A methionine on a loop, near a short stretch of strand, marks this site on the P1 head subdomain of a SecDF protein from Leucobacter. The binder is a nanobody, and both chains are numbered sequentially. All structures and outcomes here come from computation, not experiment.

Target: MIALGASGCAPSGSGDDSGKPLTAEVVFAAVESIGPGACADDAADMFDAPGSTSTTPQCVRIDPEMRFSTSGGRAALVAASEDADPTPKLIELRLESEDAAQLGDLTGKLVGRAAPQNQMAIIVDGEVRSMPAVMSELSDEVVNISGDRLQELYDRLTG

Starting nanobody: QVQLVESGGSLVQPGGSLRLSCAASGRTNSDYIVGWFRQAPGKEREFVAAINLDNGVTNYADSAKGRFTLSRDNTKNTVYLQMNSLKPDDTAVYYCAAAHKNVVDVRVGNAAYWGQGTQVTVSS

The two are predicted to dock like this:
């Protein structure tokens, strides 16, 4: 989910807690292949996707020709549902226009590919934090990131 | 404001087929990805399949690939899940969900709207 940039300005437009400038680099990259377990070597296009208590670690190879990075946006923790659980479950990442255009180009190239090449790795501090299967070309300046340990990721992105 | 209503859940024998429907009302056009999830007793709700209403792109969980097929009828604002070769492990309440297009895929945590569910039971 979601949403954001909804019609009607977000009430947080002038507030000090609605979104904070990024202080970390976020890399978006096309997934080329995924293997089990931690990466066996330190090749520049291979990244660990560490597991949690309920998931297993993986090694992700990206396509070095289909990537970009940004550090110029804002991030906020938001709820996924308007009428269910108000607990924040997503990081809402609002990108500068140039970065949003690059994300749109990347997602447009990935949509419709067969797995795993339809996935986009979202990499922070050299680790894959999310690998959604891309079902839509993103055409606006907002992307929502879901996954485990969102508060920790948010603190790293804005801290 | 989107309402989702599932139908078509039934009792079937192993190897049988069912078609589930998810009827949407409100503004559900190209701004949403519609997904099917399921929850068996004692288990967490899990992703089954999703379709982007704008471009028709689909994504299937491994457990659904080759057996389940999504389709849509935009004139009726309805998404269908055709389930073939059903197994006892497919027994669950099936839920329809919608997520806004600014999520790249649909997960339990990013769905904006949920239906009430329809029961599928696969038993001899």
């Amino acid at each position: 989910m979601i949403a954001l940039g909804a019609s009607g300005c977000a009430p947080s437009g002038s507030g000090d807690d609605s979104g904070k400038p990024l202080t970390a680099e976020v890399v978006f990259a096309a997934v080329e292949s995924i293997g089990p377990g931690a990466c066996a070597d330190d090749a520049a296009d291979m990244f660990d996707a560490p597991g949690s208590t309920s998931t297993t670690p993986q090694c992700v190879r990206i396509d070095p020709e289909m990537r970009f990075s940004t550090s110029g946006g804002r991030a906020a923790l938001v709820a996924a549902s308007e009428d269910a659980d108000p607990t924040p479950k997503l990081i809402e990442l609002r990108l500068e226009s140039e970065d949003a255009a690059q994300l749109g180009d990347l997602t447009g190239k990935l949509v419709g590919r067969a797995a795993p090449q339809n996935q986009m790795a979202i990499i922070v501090d050299g680790e894959v934090r999310s690998m959604p299967a891309v079902m839509s070309e993103l055409s606006d300046e907002v992307v929502n990131i879901s996954g485990d340990r969102l508060q920790e990721l948010y603190d790293r992105l804005t801290g | 404001q989107v309402q989702l209503v599932e139908s078509g859940g039934s009792l079937v024998q192993p190897g049988g087929s069912l078609r589930l429907s998810c009827a949407a009302s409100g503004r559900t056009n190209s701004d949403y990805i519609v997904g099917w999830f399921r929850q068996a007793p004692g288990k967490e709700r899990e992703f089954v399949a999703a379709i982007n209403l704008d471009n028709g792109v689909t994504n299937y969980a491994d457990s659904a690939k080759g057996r389940f097929t999504l389709s849509r009828d935009n004139t009726k604002n309805t998404v269908y899940l055709q389930m073939n070769s059903l197994k006892p492990d497919d027994t669950a309440v099936y839920y329809c969900a919608a997520a806004h297009k600014n999520v790249v895929d649909v997960r339990v945590g990013n769905a904006a709207y949920w239906g009430q569910g329809t029961q599928v039971t696969v038993s001899s």

Initially, the binder's CDR1 and CDR2 gather around target M135, while CDR3 reaches target P132 and N144. Each candidate is compared with the reference, the best design so far.

## Candidate 1

Would you expect N52F+H100K+G109V+A112F to help the binder engage the target? No, it is predicted to hinder engagement greatly, and no reliable complex emerges. Phenylalanine cannot supply N52's hydrogen bond to the target's M135 backbone, though any of these mutations could contribute.

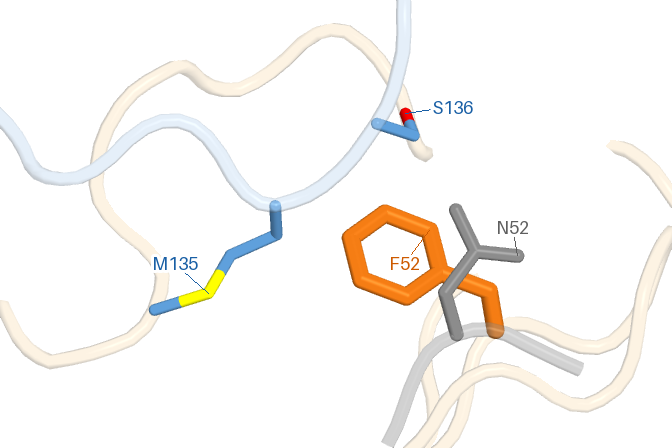
N52F near target M135 and S136, with the old side chain gray, the new one orange and target residues blue. Each close-up shows one of several predicted models, with close polar atoms joined by dashes; the discussion ignores those that don't recur across predictions.

## Candidate 2

Does A50W+N55E+N102I+V104L raise, lower or preserve binding? It lowers predicted binding sharply, leaving the binder's placement uncertain. All four original residues touch the target: A50, N55 and V104 meet its M135, and N102 hydrogen-bonds to its N144. Crowding or lost polar bonds may be responsible.

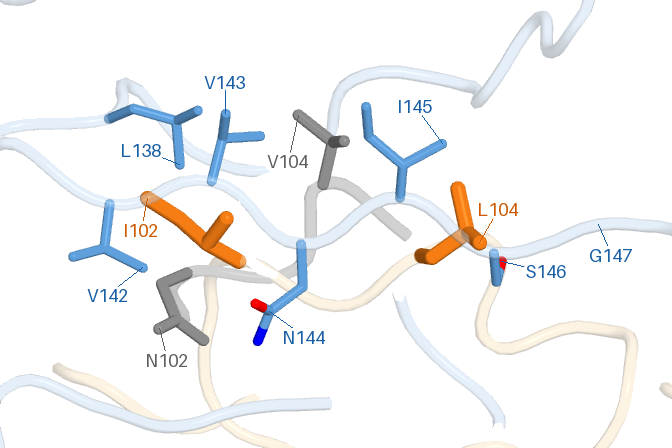
V104L and N102I, laid onto the reference pose, near target L138 and V142 to G147.

## Candidate 3

Is my colleague right that A111G binds more poorly than the reference? Yes, predicted binding is much weaker, with no dependable pose. The binder's A111 only grazes target A80 and S81, so contacts explain little. Glycine may make CDR3 too flexible.

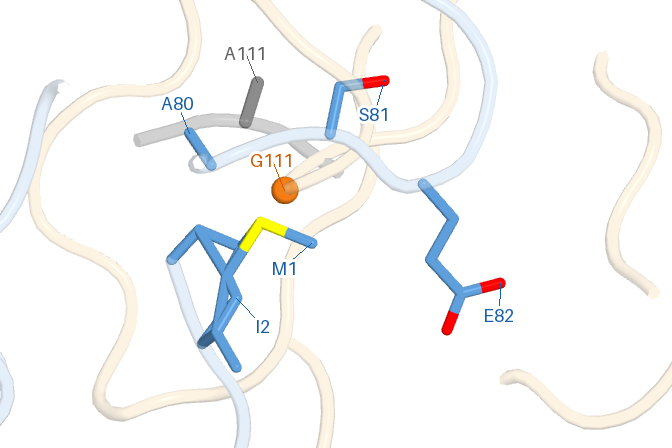
A111G, laid onto the reference pose, near target A80, S81 and E82.

## Candidate 4

Should A99R help engagement? Yes, the prediction improves, and this becomes the reference. The alanine has no stable contact and the arginine merely brushes target M135, but the binder shifts. Its V104 trades a backbone bond with target M135 for one with N144, and its K101 and V103 settle against target S136 and L90, respectively. The benefit seems indirect, perhaps through CDR3's shape.

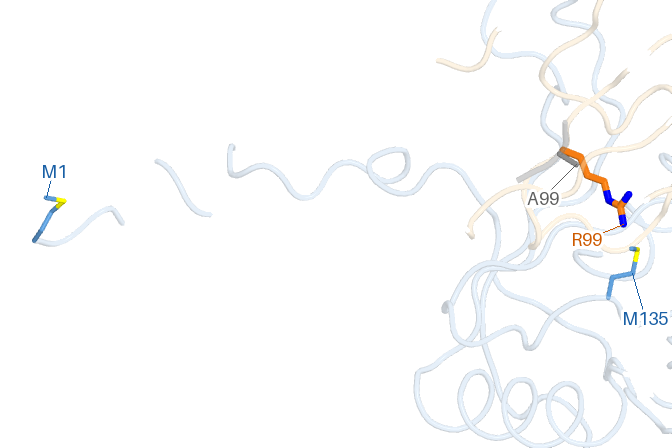
A99R with target M1 and M135.

## Candidate 5

What does V57F+V103H+R107Y do to binding? It lowers it greatly in the model. In CDR2, F57 meets target V111 and G112 instead of M135. In CDR3, H103 loses valine's packing on target L90 and N144, and Y107 gives up the salt bridge to target D148. The binder shifts, breaking N102's backbone bond with target N144.

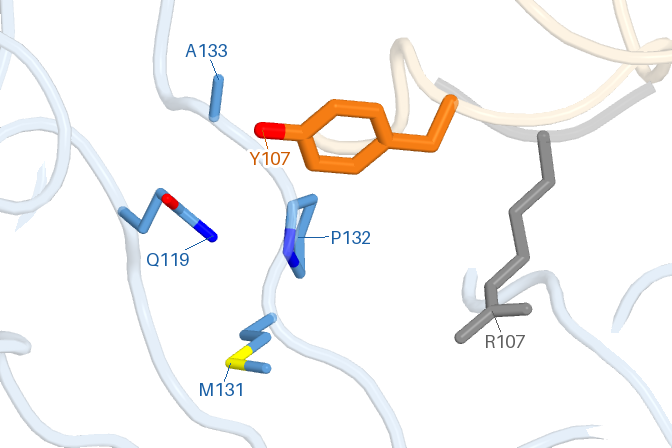
R107Y, with the old binder laid onto the new pose, near target Q119, M131, P132 and A133.

## Candidate 6

Does V104L+D105Q+R107E+N110S bind more poorly, as my colleague thinks? No, it is predicted to bind more strongly and becomes the reference. The longer L104 reaches hydrophobic target M120. Q105 keeps aspartate's bond to target S130 and adds one to the S146 backbone. E107 replaces the salt bridge with hydrogen bonds to target S146 and G147, and S110 also bonds to S146. This polar network may help, though no mutation earns individual credit.

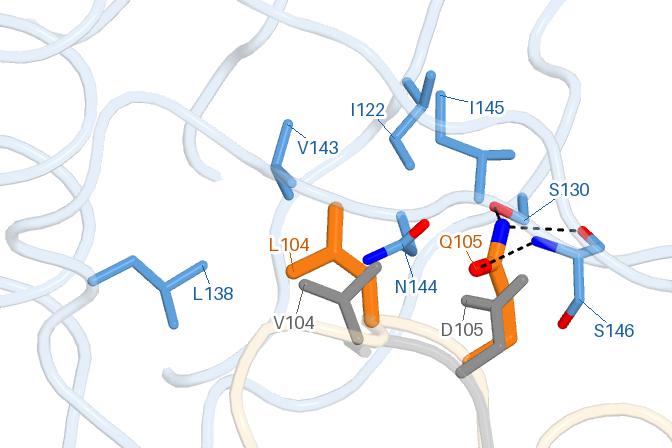
V104L and D105Q among target I122, S130, L138 and V143 to S146.

## Candidate 7

Would you expect D31N+V34I+Q105F to help? No, it should hinder engagement. Neither CDR1 position holds a contact before or after. F105 lies against target P132, S146 and G147, but its ring cannot make glutamine's hydrogen bonds to S130 and S146, a likely cost.

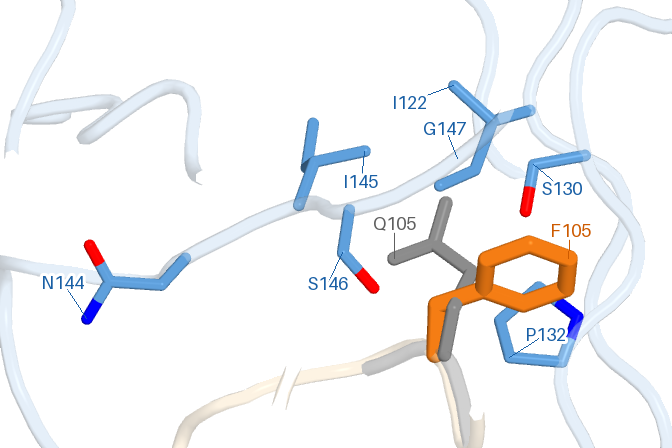
Q105F near target S130, P132, S146 and G147.

## Candidate 8

Does N55I+N102S+G109D raise, lower or preserve binding? It preserves predicted binding, and the reference stays. I55 loses the hydrogen bond to target M135, and D109 only skims target K89. S102 drops the bond to target V142 but retains backbone and side-chain bonds to N144, suggesting that a small polar residue suffices.

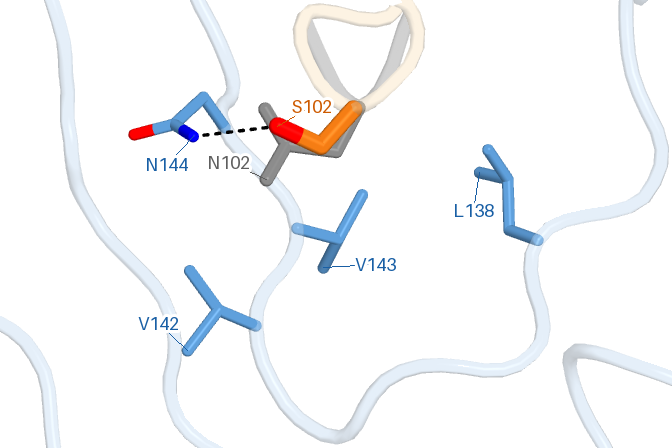
N102S beside target V142, V143 and N144.

## Candidate 9

Is my colleague right to expect weaker binding from A50M+R99H+A111N? No, computed binding is comparable, so the reference stands. M50 rests on target M135 as alanine does, while H99 and N111 lose only glancing contacts. As the binder shifts, N102 releases target N144 and N59 gains contacts with target N118 and A133, possibly compensating.

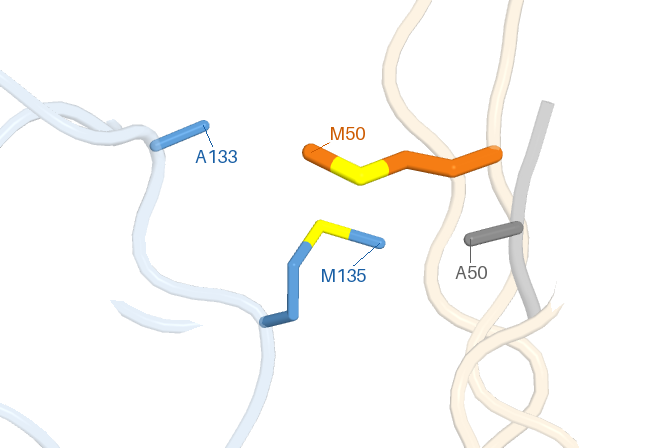
A50M near target A133 and M135.

## Candidate 10

Should N55M+L104T+G109Y+A111L help engagement? No, it should hinder it severely. Smaller, polar T104 loses leucine's packing on target M120, P132 and V143, and both it and N102 lose their bonds to target N144. New packing by M55 on target V111 and Y109 on target K89 apparently cannot compensate. The binder's L111 makes no lasting contact.

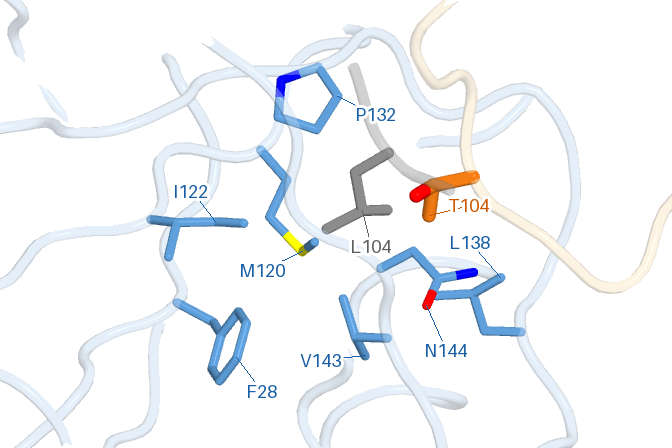
L104T among target M120, I122, P132, L138, V143 and N144.

## Candidate 11

How does N102H+V103K+E107L affect binding? Predicted binding falls steeply. H102 bonds to target E137 and S139 instead of V142 and N144, K103 loses valine's packing on target L90, and L107 touches target S146 and G147 without hydrogen bonds. The shifted CDR3 also loses L104's backbone bond to target N144, suggesting that it slips off the strand.

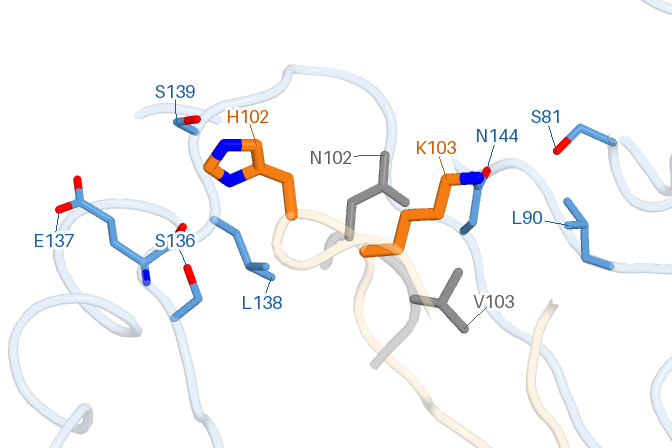
N102H and V103K near target L90, E137, L138, S139 and N144.

## Candidate 12

Does A50P+S110G+Y113Q bind more poorly, as my colleague suspects? Yes, far more poorly by prediction, with no trustworthy pose. Glycine removes the hydroxyl that bonds to target S146, and proline may distort the binder's backbone beside target M135. The binder's Y113 has no stable contact to lose.

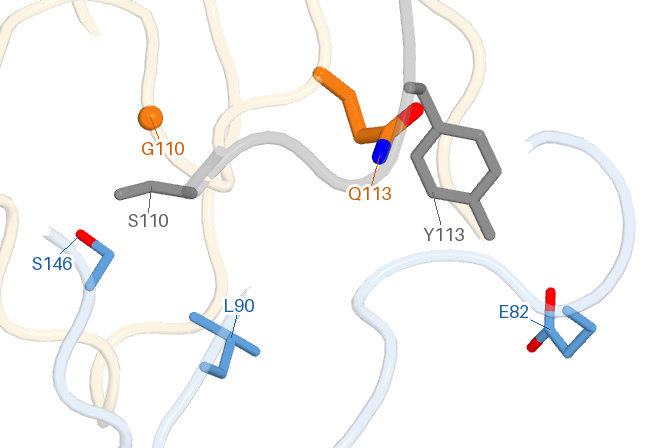
S110G and Y113Q with target E82, L90 and S146.

## Candidate 13

Would you expect V34I+R99F+V106I to help? Yes, it should, and it becomes the reference. Direct contacts explain little: I34 and F99 hold none, and I106 just brushes target M135. Elsewhere, the binder's N52 and H100 gain hydrogen bonds to target S136 and E82, respectively, while V103 loses its packing. The mutations may reposition the loops from within.

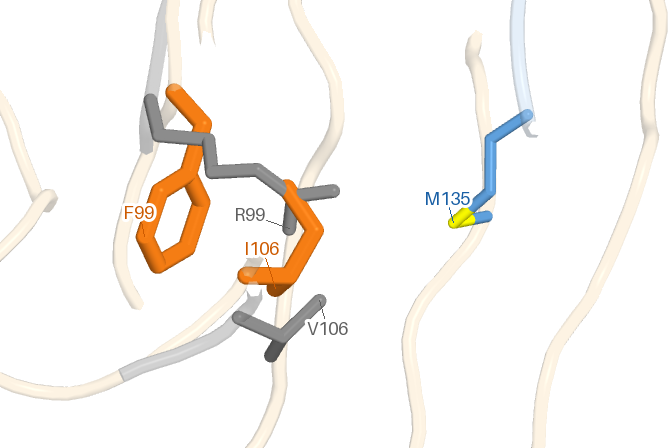
R99F and V106I with target M135.

## Candidate 14

Does V57P+H100N+G109E+S110G raise, lower or preserve binding? It lowers it in the model. P57 packs against target V111 rather than M135, which also loses the binder's A50 and N55. N100 lacks histidine's bond to target E82, and E109 approaches target D148, where like charges may repel. Position 110 touches only lightly either way.

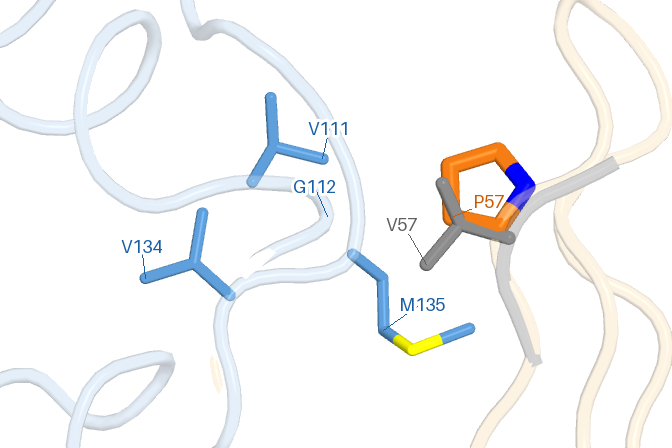
V57P near target V111, G112, V134 and M135.

## Candidate 15

Is my colleague right that N52S+D54G+Q105N+I106L binds more poorly? No, predicted binding is similar, and the reference is kept. The shorter amide of N105 still bonds to target S130 and S146. S52 loses its bonds to target M135 and S136, perhaps offset by the binder's V103 regaining its packing. Contacts at binder positions 54 and 106 hardly change.

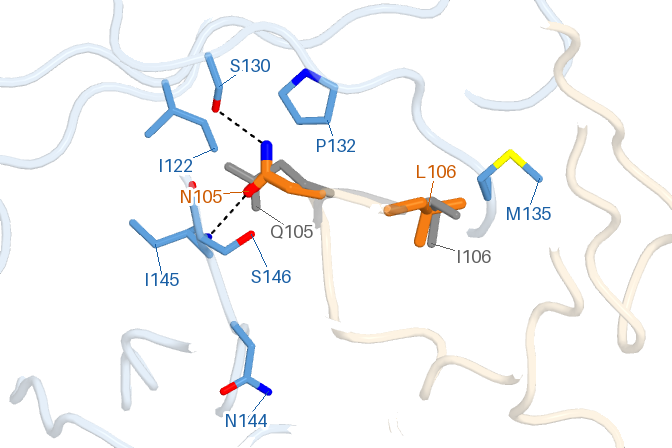
Q105N and I106L near target S130, P132, M135 and S146.

## Candidate 16

Should I33T+E107F+A111L+Y113R help engagement? No, it is predicted to hinder it greatly. T33 loses most of isoleucine's contact with target M135, and F107 lies on target G147 without glutamate's hydrogen bonds. L111 makes no stable contact, while R113 and the unchanged H100 both let go of target E82. The losses span the interface.

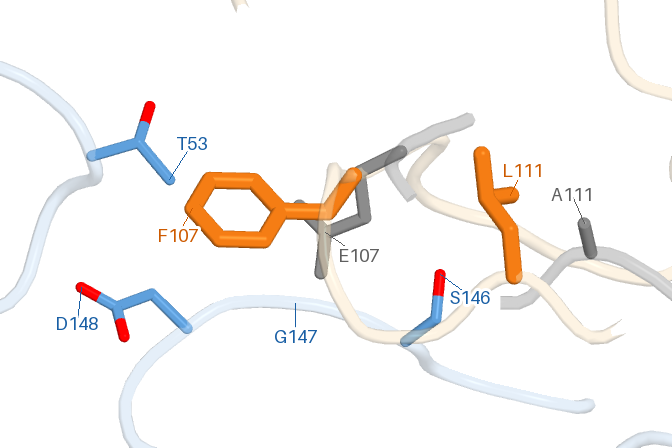
E107F and A111L with target S146, G147 and D148.

## What the target wants

The best design is candidate 13, with far stronger predicted binding than the start. It carries V34I+A99F+V104L+D105Q+V106I+R107E+N110S.

Final nanobody: QVQLVESGGSLVQPGGSLRLSCAASGRTNSDYIIGWFRQAPGKEREFVAAINLDNGVTNYADSAKGRFTLSRDNTKNTVYLQMNSLKPDDTAVYYCAAFHKNVLQIEVGSAAYWGQGTQVTVSS

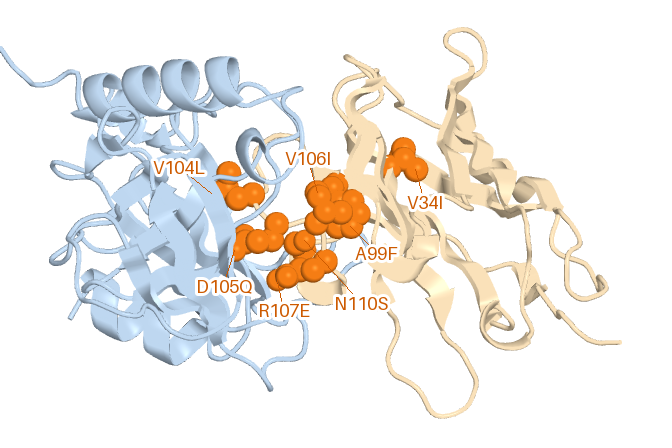
The final complex, with the target pale blue, the binder pale orange and side chains that differ from the start as orange spheres.

The predictions favor a mostly nonpolar cradle for target M135, formed by binder I33, A50, V57 and N59, with N52 and N55 bonding to its backbone. They favor CDR3 paired with the target strand at N144, using asparagine or serine at 102 and a leucine at 104 that reaches target M120 and I122.

Beyond that strand, the modelled preference is for hydrogen bonds: an amide at binder 105 for target S130 and S146, and glutamate at 107 for target S146 and G147. Binder H100, A112 and Y113 hold target E82, and a residue larger than alanine at 99 seems to help indirectly.

The predictions argue against glycine at binder 111. Less certainly, since these come with other mutations, they disfavor aromatic or aliphatic replacements at 105 and 107, histidine or isoleucine at 102, threonine at 104, and proline beside the target's methionine.